# Fitting a nanobody to an antitoxin domain

A phenylalanine on a loop of the target lies at the centre of this binding site, surrounded by nanobody side chains. The target is an antitoxin Xre/MbcA/ParS-like toxin-binding domain-containing protein from Marinobacteraceae.

Target sequence: MPDQTEPNNTGVPESGDVNFPGQQSLSELKSVVWSEALDLFEGNEKEAREWMSRNRPFLGNMAPEDMLDSHENIHRLRCFIQQIQRGVLP

Starting nanobody, numbered sequentially along the chain: DVQLVESGGGLVQPGGSLRLSCAASGFTISDYEMGWFRQAPGKEREFIGSISSIGGRTFYAVSEKGRFTISRDNSKNTLYLQMNSLRPEDTAVYYCAAEENDPYSDADYWGQGTLVTVSS

Backbone model:
């Protein structure tokens, strides 16, 4: 899949433009977040749900599932998930 | 071994500035979300802000808006917290942390802390 990171772009779906006239609904974004969390665990739904339920210091002691209440919190959570997908510890 | 060591704490007058350092060893800080936290006496540990491995994006708690700046120097493997316009309520032990990025682990890495006292 193409990279879905869209800083300050405009456009229709999947073009190089991230500034959409119509913002995705919270319901649509919740589905995206759950799909991304599931991908962290290679499709293991139980582990993804447990991960989403734990309070995280880096999220201000909020659980990911509690951050689905606004576009701002969802953006922060999606960035948080992307960090995990890219990181390695020695 | 993974280790985070904070330094630069001390006594400072209200309105003053202080820069904290966090030296990391055993890992490369640019690969991790790195963050600053603090814990005042009798209170829970509080998130101050973080800097992302992706593009160096920063996030700050609303209460710290505009006074604190997080940065890093990858050549020294060191994270910084610049604190300006300090107030007595900023008195706390300040911690740096690295967020664990293995989704099967939830254990973050923490330093031992450095004390900042803001007092006349």
């Amino acid at each position: 899949m193409p990279d879905q990171t869209e800083p300050n772009n405009t456009g229709v779906p999947e073009s190089g433009d991230v500034n959409f006239p119509g913002q995705q609904s919270l319901s649509e974004l919740k589905s995206v977040v759950w799909s991304e969390a599931l991908d962290l665990f290679e499709g293991n739904e139980k582990e993804a749900r447990e991960w989403m339920s734990r309070n995280r210091p880096f999220l201000g002691n909020m659980a990911p599932e509690d951050m689905l209440d606004s576009h701002e919190n969802i953006h922060r959570l999606r960035c948080f998930i992307q960090q995990i997908q890219r990181g390695v510890l020695p | 071994d993974v280790q985070l060591v904070e330094s630069g704490g001390g006594l400072v007058q209200p309105g003053g500035s202080l820069r904290l350092s966090c030296a990391a060893s055993g890992f490369t800080i640019s690969d991790y979300e790195m963050g600053w936290f603090r814990q005042a006496p009798g209170k829970e540990r509080e998130f101050i802000g973080s800097i992302s491995s992706i593009g160096g994006r920063t996030f700050y708690a609303v209460s710290e808006k505009g006074r604190f700046t997080i940065s890093r120097d990858n050549s020294k493997n060191t994270l910084y917290l610049q604190m300006n316009s300090l107030r007595p309520e900023d008195t706390a032990v300040y911690y740096c942390a690295a967020e664990e990025n293995d989704p099967y682990s939830d254990a973050d890495y923490w330093g031992q802390g450095t004390l900042v006292t803001v007092s006349s």

That phenylalanine is target F58, and it meets binder E33, F37, F47, S50, A97, E99 and D108. Nearby, the binder's CDR2 loop hydrogen-bonds to Q83 on a target helix, while CDR3 stretches toward target F41, R54 and L89.

Every structure and outcome here is computed, so each verdict reflects a modelled interface rather than an experiment. Each mutant is made from the parent, meaning the best binder so far.

## 1. E100->P

E100->P, in CDR3, comes out ahead in the prediction. The glutamate rests against target L89, whereas the proline only grazes target I84. Elsewhere, binder E33 gains a salt bridge to target R76 and a hydrogen bond to target Q83. Proline restricts the backbone, so the benefit may come indirectly, from a better loop shape. The mutation is carried forward.

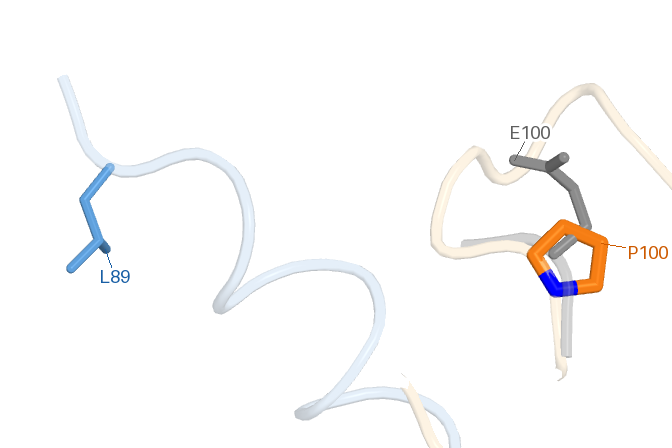
E100->P beside target L89, with the old side chain in gray, the new one in orange and the target in blue. In every panel, a dashed line is a polar contact in that particular model; the text counts only contacts that most of the models share.

## 2. E33->R

In CDR1, E33->R is expected to reduce affinity sharply. The parent's glutamate touches target F58, hydrogen-bonds to target Q83 and pairs with target R76. With arginine, the binder cannot be placed reliably, so there are no new contacts to interpret. Repulsion from R76 is a plausible cause, and E33 stays.

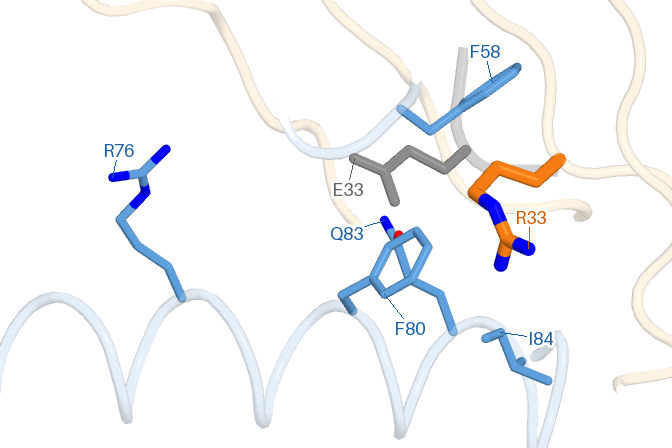
E33->R among target F58, R76, F80, Q83 and I84.

## 3. G35->W

G35->W, at the end of CDR1, brings a large predicted loss. The glycine just brushes target F58, and the mutant yields no trustworthy complex. Having no side chain, glycine may leave room that a bulky indole ring would take away. The parent is unchanged.

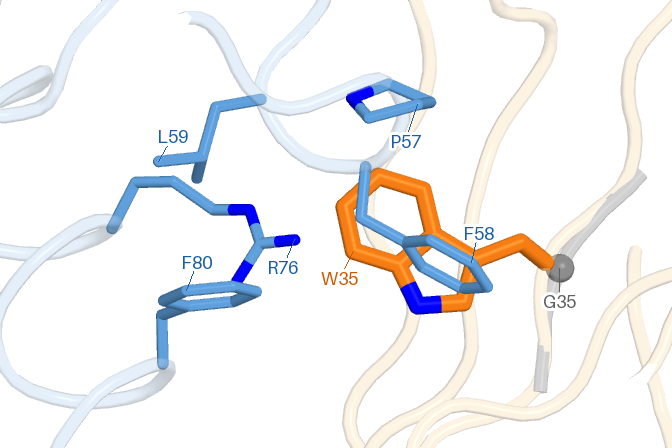
G35->W laid onto the parent's pose, with target P57, F58, L59, R76 and F80.

## 4. D108->L

The CDR3 mutation D108->L is predicted to boost binding. Aspartate contacts target F58, while leucine covers both that ring and target P57. A hydrocarbon side chain probably suits this nonpolar patch better than a carboxylate, which is costly to strip of water.

Binder N101 also gains contact with target G87, although binder W110 leaves target P57 and binder E33 loses its hydrogen bond to target Q83. The parent becomes E100->P/D108->L.

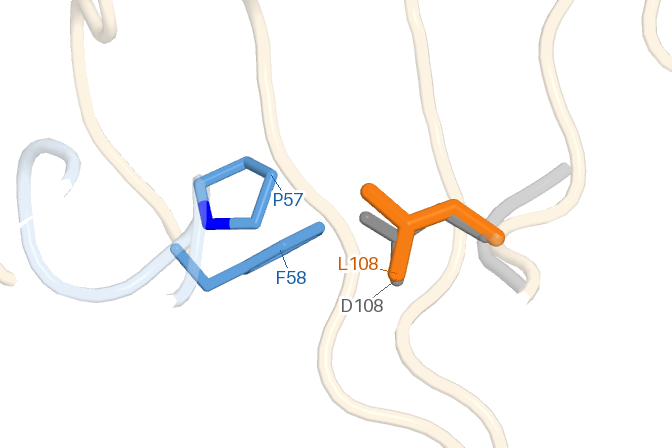
D108->L beside target P57 and F58.

## 5. Y104->R

With Y104->R in CDR3, the prediction stays about level. Tyrosine lies against target F41 and E47; arginine keeps the F41 contact and forms salt bridges with target E42 and E47. Meanwhile, binder E99 loses a salt bridge to target R56. These changes may cancel, or the new ion pairs may be worth little in competition with water. The parent keeps Y104.

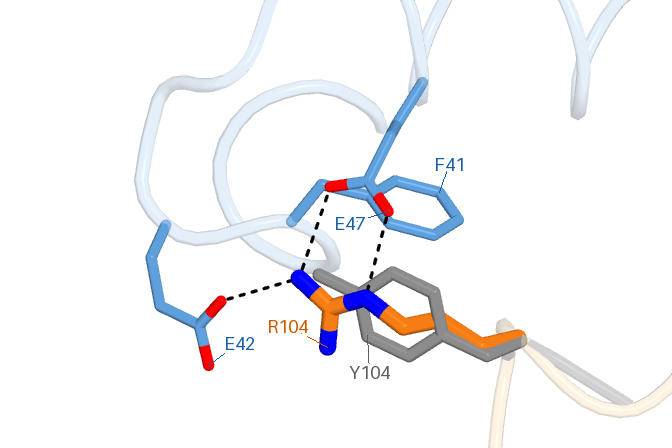
Y104->R with target F41, E42 and E47.

## 6. E33->R

Made on the current parent, E33->R comes out far behind in the prediction. This time there is a pose to inspect: arginine touches target Q83 and I84, but lacks glutamate's contact with target F58 and its salt bridge to target R76. Binder S52 and S53 also lose their hydrogen bonds to Q83, suggesting that a change in CDR1 can unsettle CDR2. The mutant is dropped.

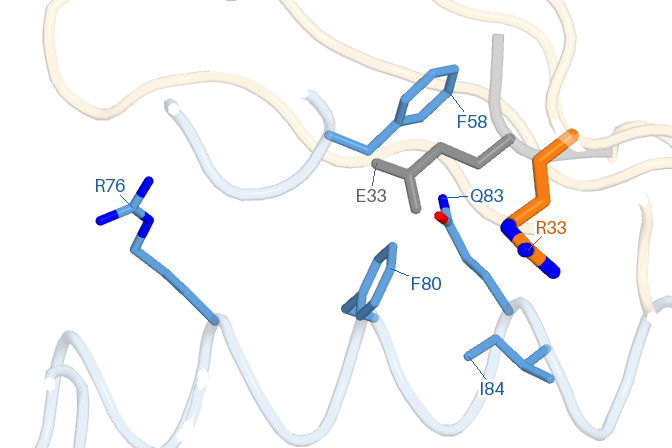
E33->R surrounded by target F58, R76, F80, Q83 and I84.

## 7. S52->N

S52->N, in CDR2, makes little predicted difference. Serine hydrogen-bonds to target Q83, which the larger asparagine only skims, and binder W110 regains contact with target P57. This particular hydrogen bond therefore seems dispensable while its neighbours hold. S52 is retained.

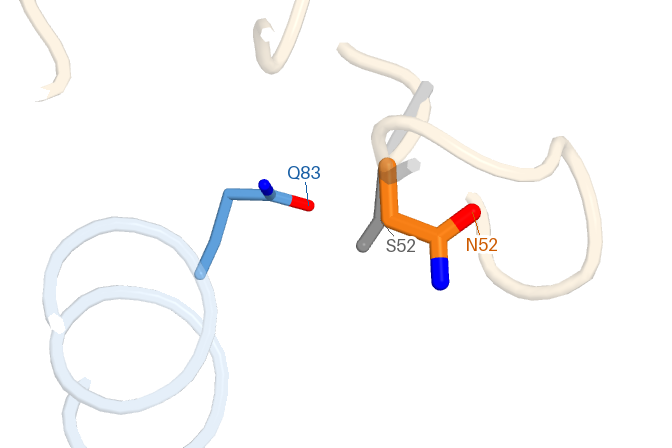
S52->N next to target Q83.

## 8. S105->D

Predicted binding is essentially unchanged by S105->D in CDR3. Serine has a glancing contact with target R56. Although aspartate could in principle pair with that arginine, it finds no stable partner, so a nearby opposite charge does not guarantee a salt bridge. The mutation is not kept.

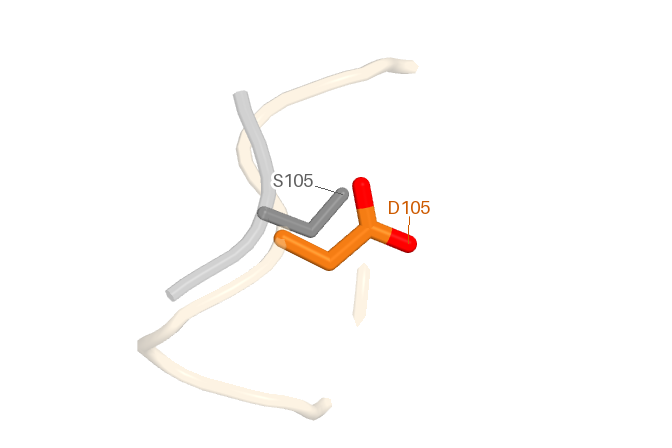
S105->D, with no target residue near enough to draw.

## 9. P103->R

The CDR3 mutant P103->R roughly ties with the parent in the prediction. Proline sits in a hydrophobic patch formed by target L40, F41, I84 and V88. Arginine keeps all but I84, presumably using its aliphatic stem, and hydrogen-bonds to the L40 backbone.

Binder E33 recovers its hydrogen bond to target Q83, while binder N101 leaves target G87. The trade appears even, and P103 stays.

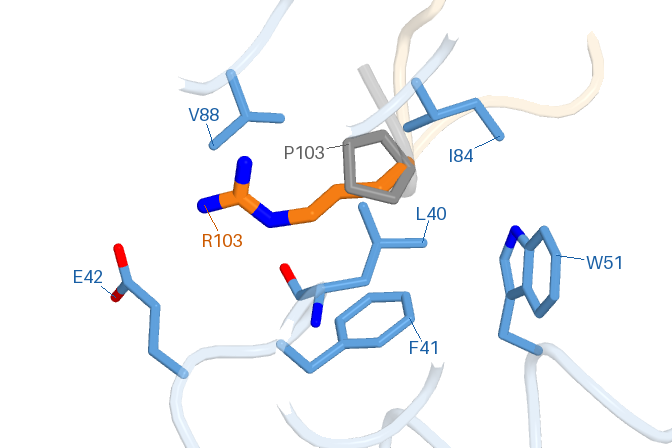
P103->R among target L40, F41, E42, W51, I84 and V88.

## 10. A97->F

At the base of CDR3, A97->F is expected to hurt badly. Alanine touches target F58, and phenylalanine reaches target P57 as well, but the surrounding interface rearranges. Binder F37 and F47 lose target F58, and binder E33 loses target Q83.

New contacts, from binder F37 to target N61 and from binder S50 and F59 to target F58, apparently do not compensate. The added ring probably crowds F58 out of its seat. The parent keeps A97.

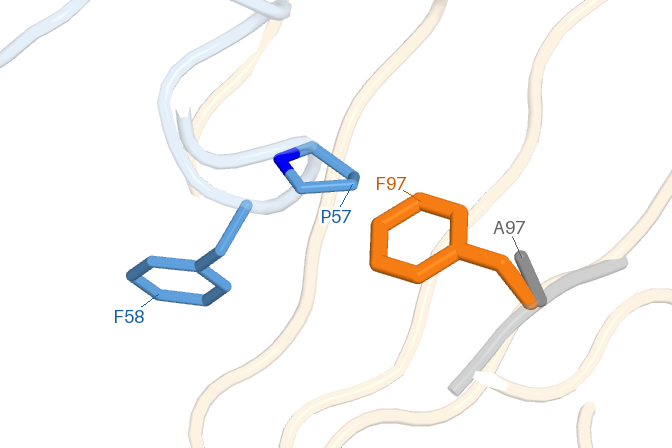
A97->F with target P57 and F58, the parent laid onto the mutant's pose.

## 11. S105->T

S105->T yields neither a predicted gain nor a loss. Serine's faint touch on target R56 disappears, and threonine makes no lasting contact of its own. Its extra methyl group seems to have no target surface to cover, and the parent stands.

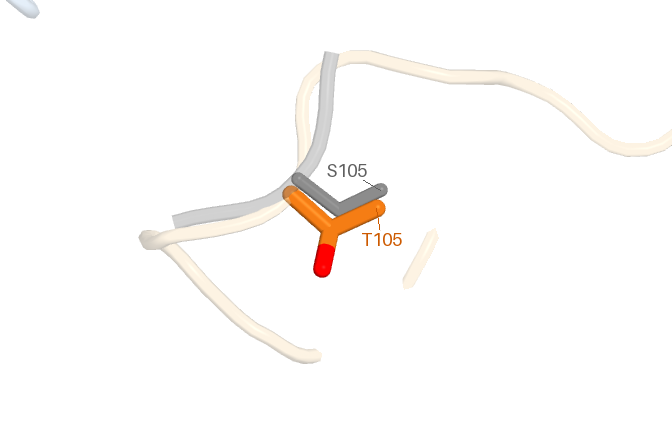
S105->T, with no target residue within drawing range.

## 12. N101->P

N101->P, in CDR3, is expected to enhance affinity. Both side chains lie against target G87, so the local contacts do not explain the result. Farther away, binder E33 regains its hydrogen bond to target Q83. Consecutive prolines at 100 and 101 may hold the loop in a shape that fits the target. The parent is now E100->P/N101->P/D108->L.

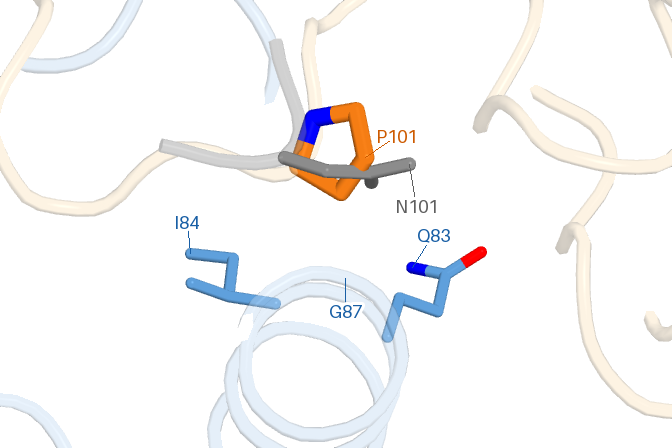
N101->P near target Q83, I84 and G87.

## 13. G35->Q

A large predicted loss follows from G35->Q. Glycine sits at the very edge of target F58, and with glutamine no dependable binding pose emerges. A flexible polar side chain fares as poorly as the aromatic tryptophan, which points to lack of space as the problem. G35 remains.

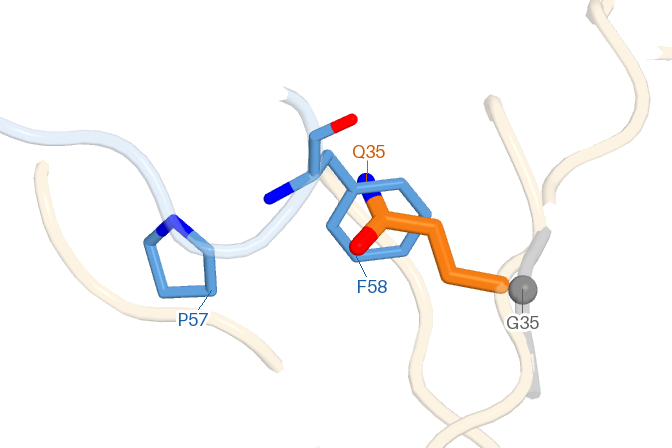
G35->Q placed on the parent's pose, beside target P57 and F58.

## 14. E33->I

E33->I is predicted to diminish binding greatly. Isoleucine still touches target F58 and Q83 and adds target I84, but it cannot reproduce glutamate's salt bridge to target R76 or hydrogen bond to Q83. Binder S52 and S53 lose their bonds to Q83 too, though binder Y104 gains contact with target E47. Nonpolar packing seems a poor substitute for this polar network, and the mutant is set aside.

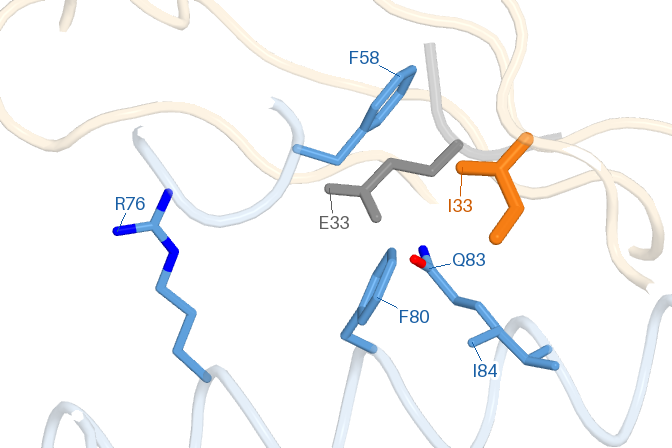
E33->I among target F58, R76, F80, Q83 and I84.

## 15. S52->T

The prediction hardly moves for S52->T. Threonine keeps a hydroxyl, yet serine's hydrogen bond to target Q83 fades to a marginal contact. Binder E33 loses its hydrogen bond to Q83, binder S53 its backbone bond to target R86, and binder I54 its contact with target Q82. A new hydrogen bond from binder S50 to target R76 may partly compensate, but the contacts do not fully explain the tie. S52 stays.

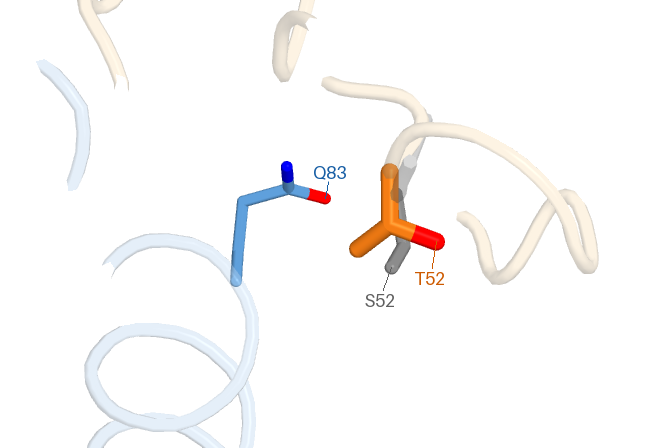
S52->T beside target Q83.

## 16. Y104->P

Y104->P falls far behind the parent in the prediction. Proline keeps tyrosine's contact with target F41 and adds target W51. However, binder E33 and S53 lose hydrogen bonds to target Q83 and R86 respectively, and binder E99 loses its salt bridge to target R56.

Arginine is tolerated here despite losing that same bridge, so proline's backbone constraint is a likelier cause than the missing aromatic ring. The mutation is discarded.

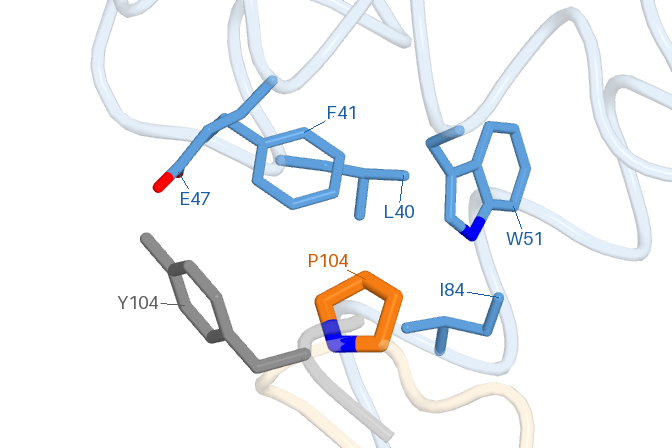
Y104->P with target L40, F41, E47, W51 and I84.

## 17. S105->N

S105->N is expected neither to help nor to hurt. Like aspartate and threonine, asparagine gives up serine's slight contact with target R56 and finds no replacement. Binder S53 loses its side-chain hydrogen bond to target Q83 at no evident cost. Position 105 appears peripheral, and the parent is retained.

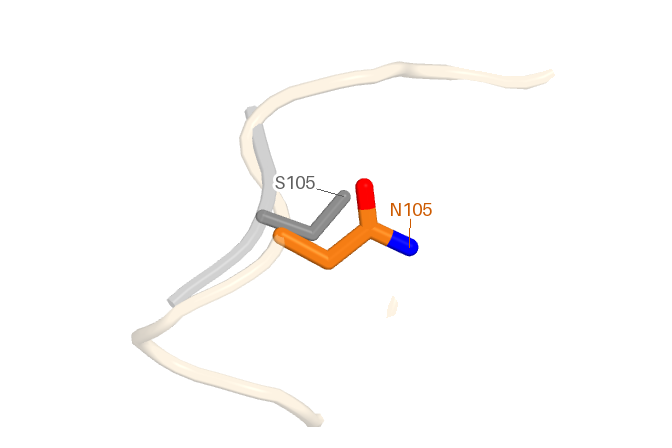
S105->N, with no target residue close enough to show.

## 18. S30->E

In CDR1, S30->E leaves predicted affinity about where it is. Serine only just reaches target R86, and glutamate forms no persistent contact despite its complementary charge. It probably stays in solvent at the rim of the site. The mutation is not adopted.

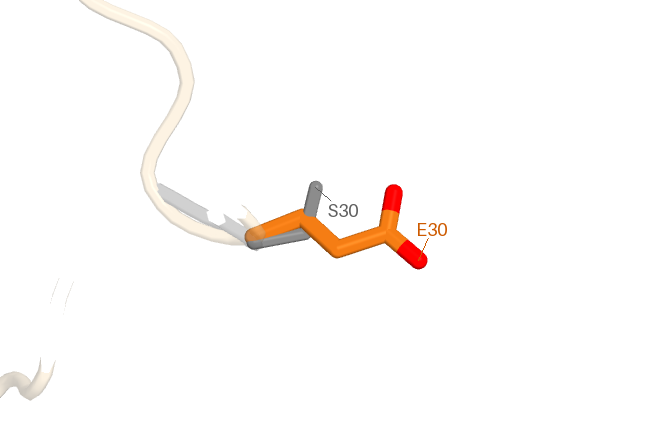
S30->E, with no target residue near enough to appear.

## 19. E33->D

E33->D gives a predicted loss. Aspartate preserves the charge and the packing against target F58 and Q83, but lacks the salt bridge to target R76 and the hydrogen bond to Q83. Binder S52 and S53 again lose their bonds to Q83.

In exchange, binder P101 and the E99 backbone engage Q83, and binder R57 meets target H75. The setback is milder than with arginine or isoleucine, suggesting that both negative charge and glutamate's longer reach matter. E33 is kept.

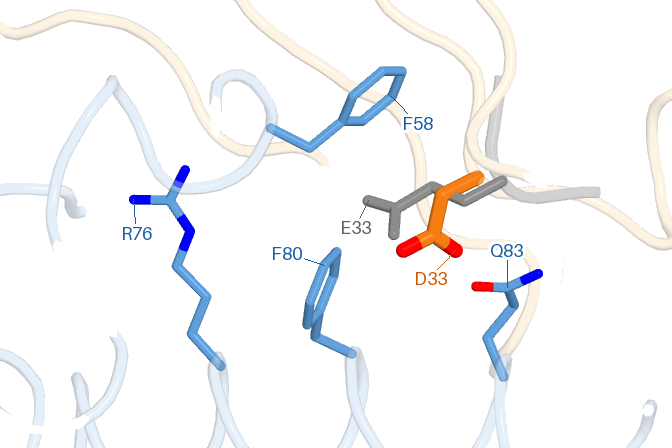
E33->D with target F58, R76, F80 and Q83.

## What this target wants from a binder

The best design overall is E100->P/N101->P/D108->L, which comes out far ahead of the starting nanobody in the prediction and has a confidently modelled interface.

Final sequence: DVQLVESGGGLVQPGGSLRLSCAASGFTISDYEMGWFRQAPGKEREFIGSISSIGGRTFYAVSEKGRFTISRDNSKNTLYLQMNSLRPEDTAVYYCAAEPPDPYSDALYWGQGTLVTVSS

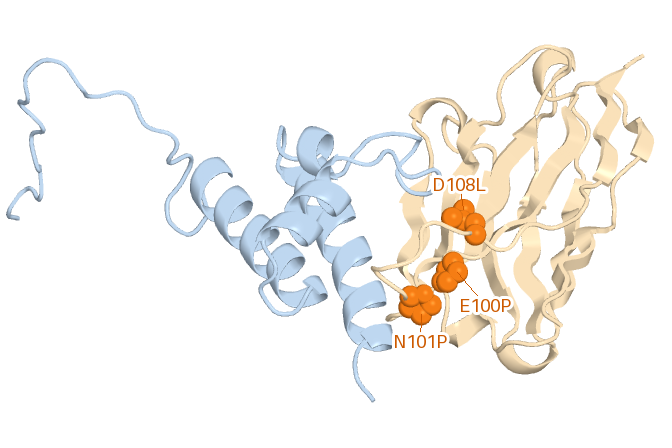
The final complex, with the target in pale blue, the binder in pale orange and the side chains of E100->P/N101->P/D108->L as orange spheres.

The predictions favor a largely nonpolar cradle for target P57 and F58, built from binder F37, F47 and L108 with help from E33, S50 and E99. They also favor keeping binder G35 and A97 small, since every larger replacement tried there brings a large predicted loss.

At target R76 and Q83, the preference is for glutamate at binder position 33, alongside hydrogen bonds from CDR2. Reversing its charge, making it hydrophobic or shortening it is each expected to reduce affinity. Binder S52 is more forgiving and accepts asparagine or threonine.

In CDR3, the predictions favor proline at 100 and 101 but argue strongly against it at 104. Binder P103 and Y104 cover the patch around target F41, where arginine at either position does about as well, while the acidic binder residues E99 and D106 pair with the basic patch of target R54 and R56. The polar swaps tried at binder positions 30 and 105 offer no predicted benefit.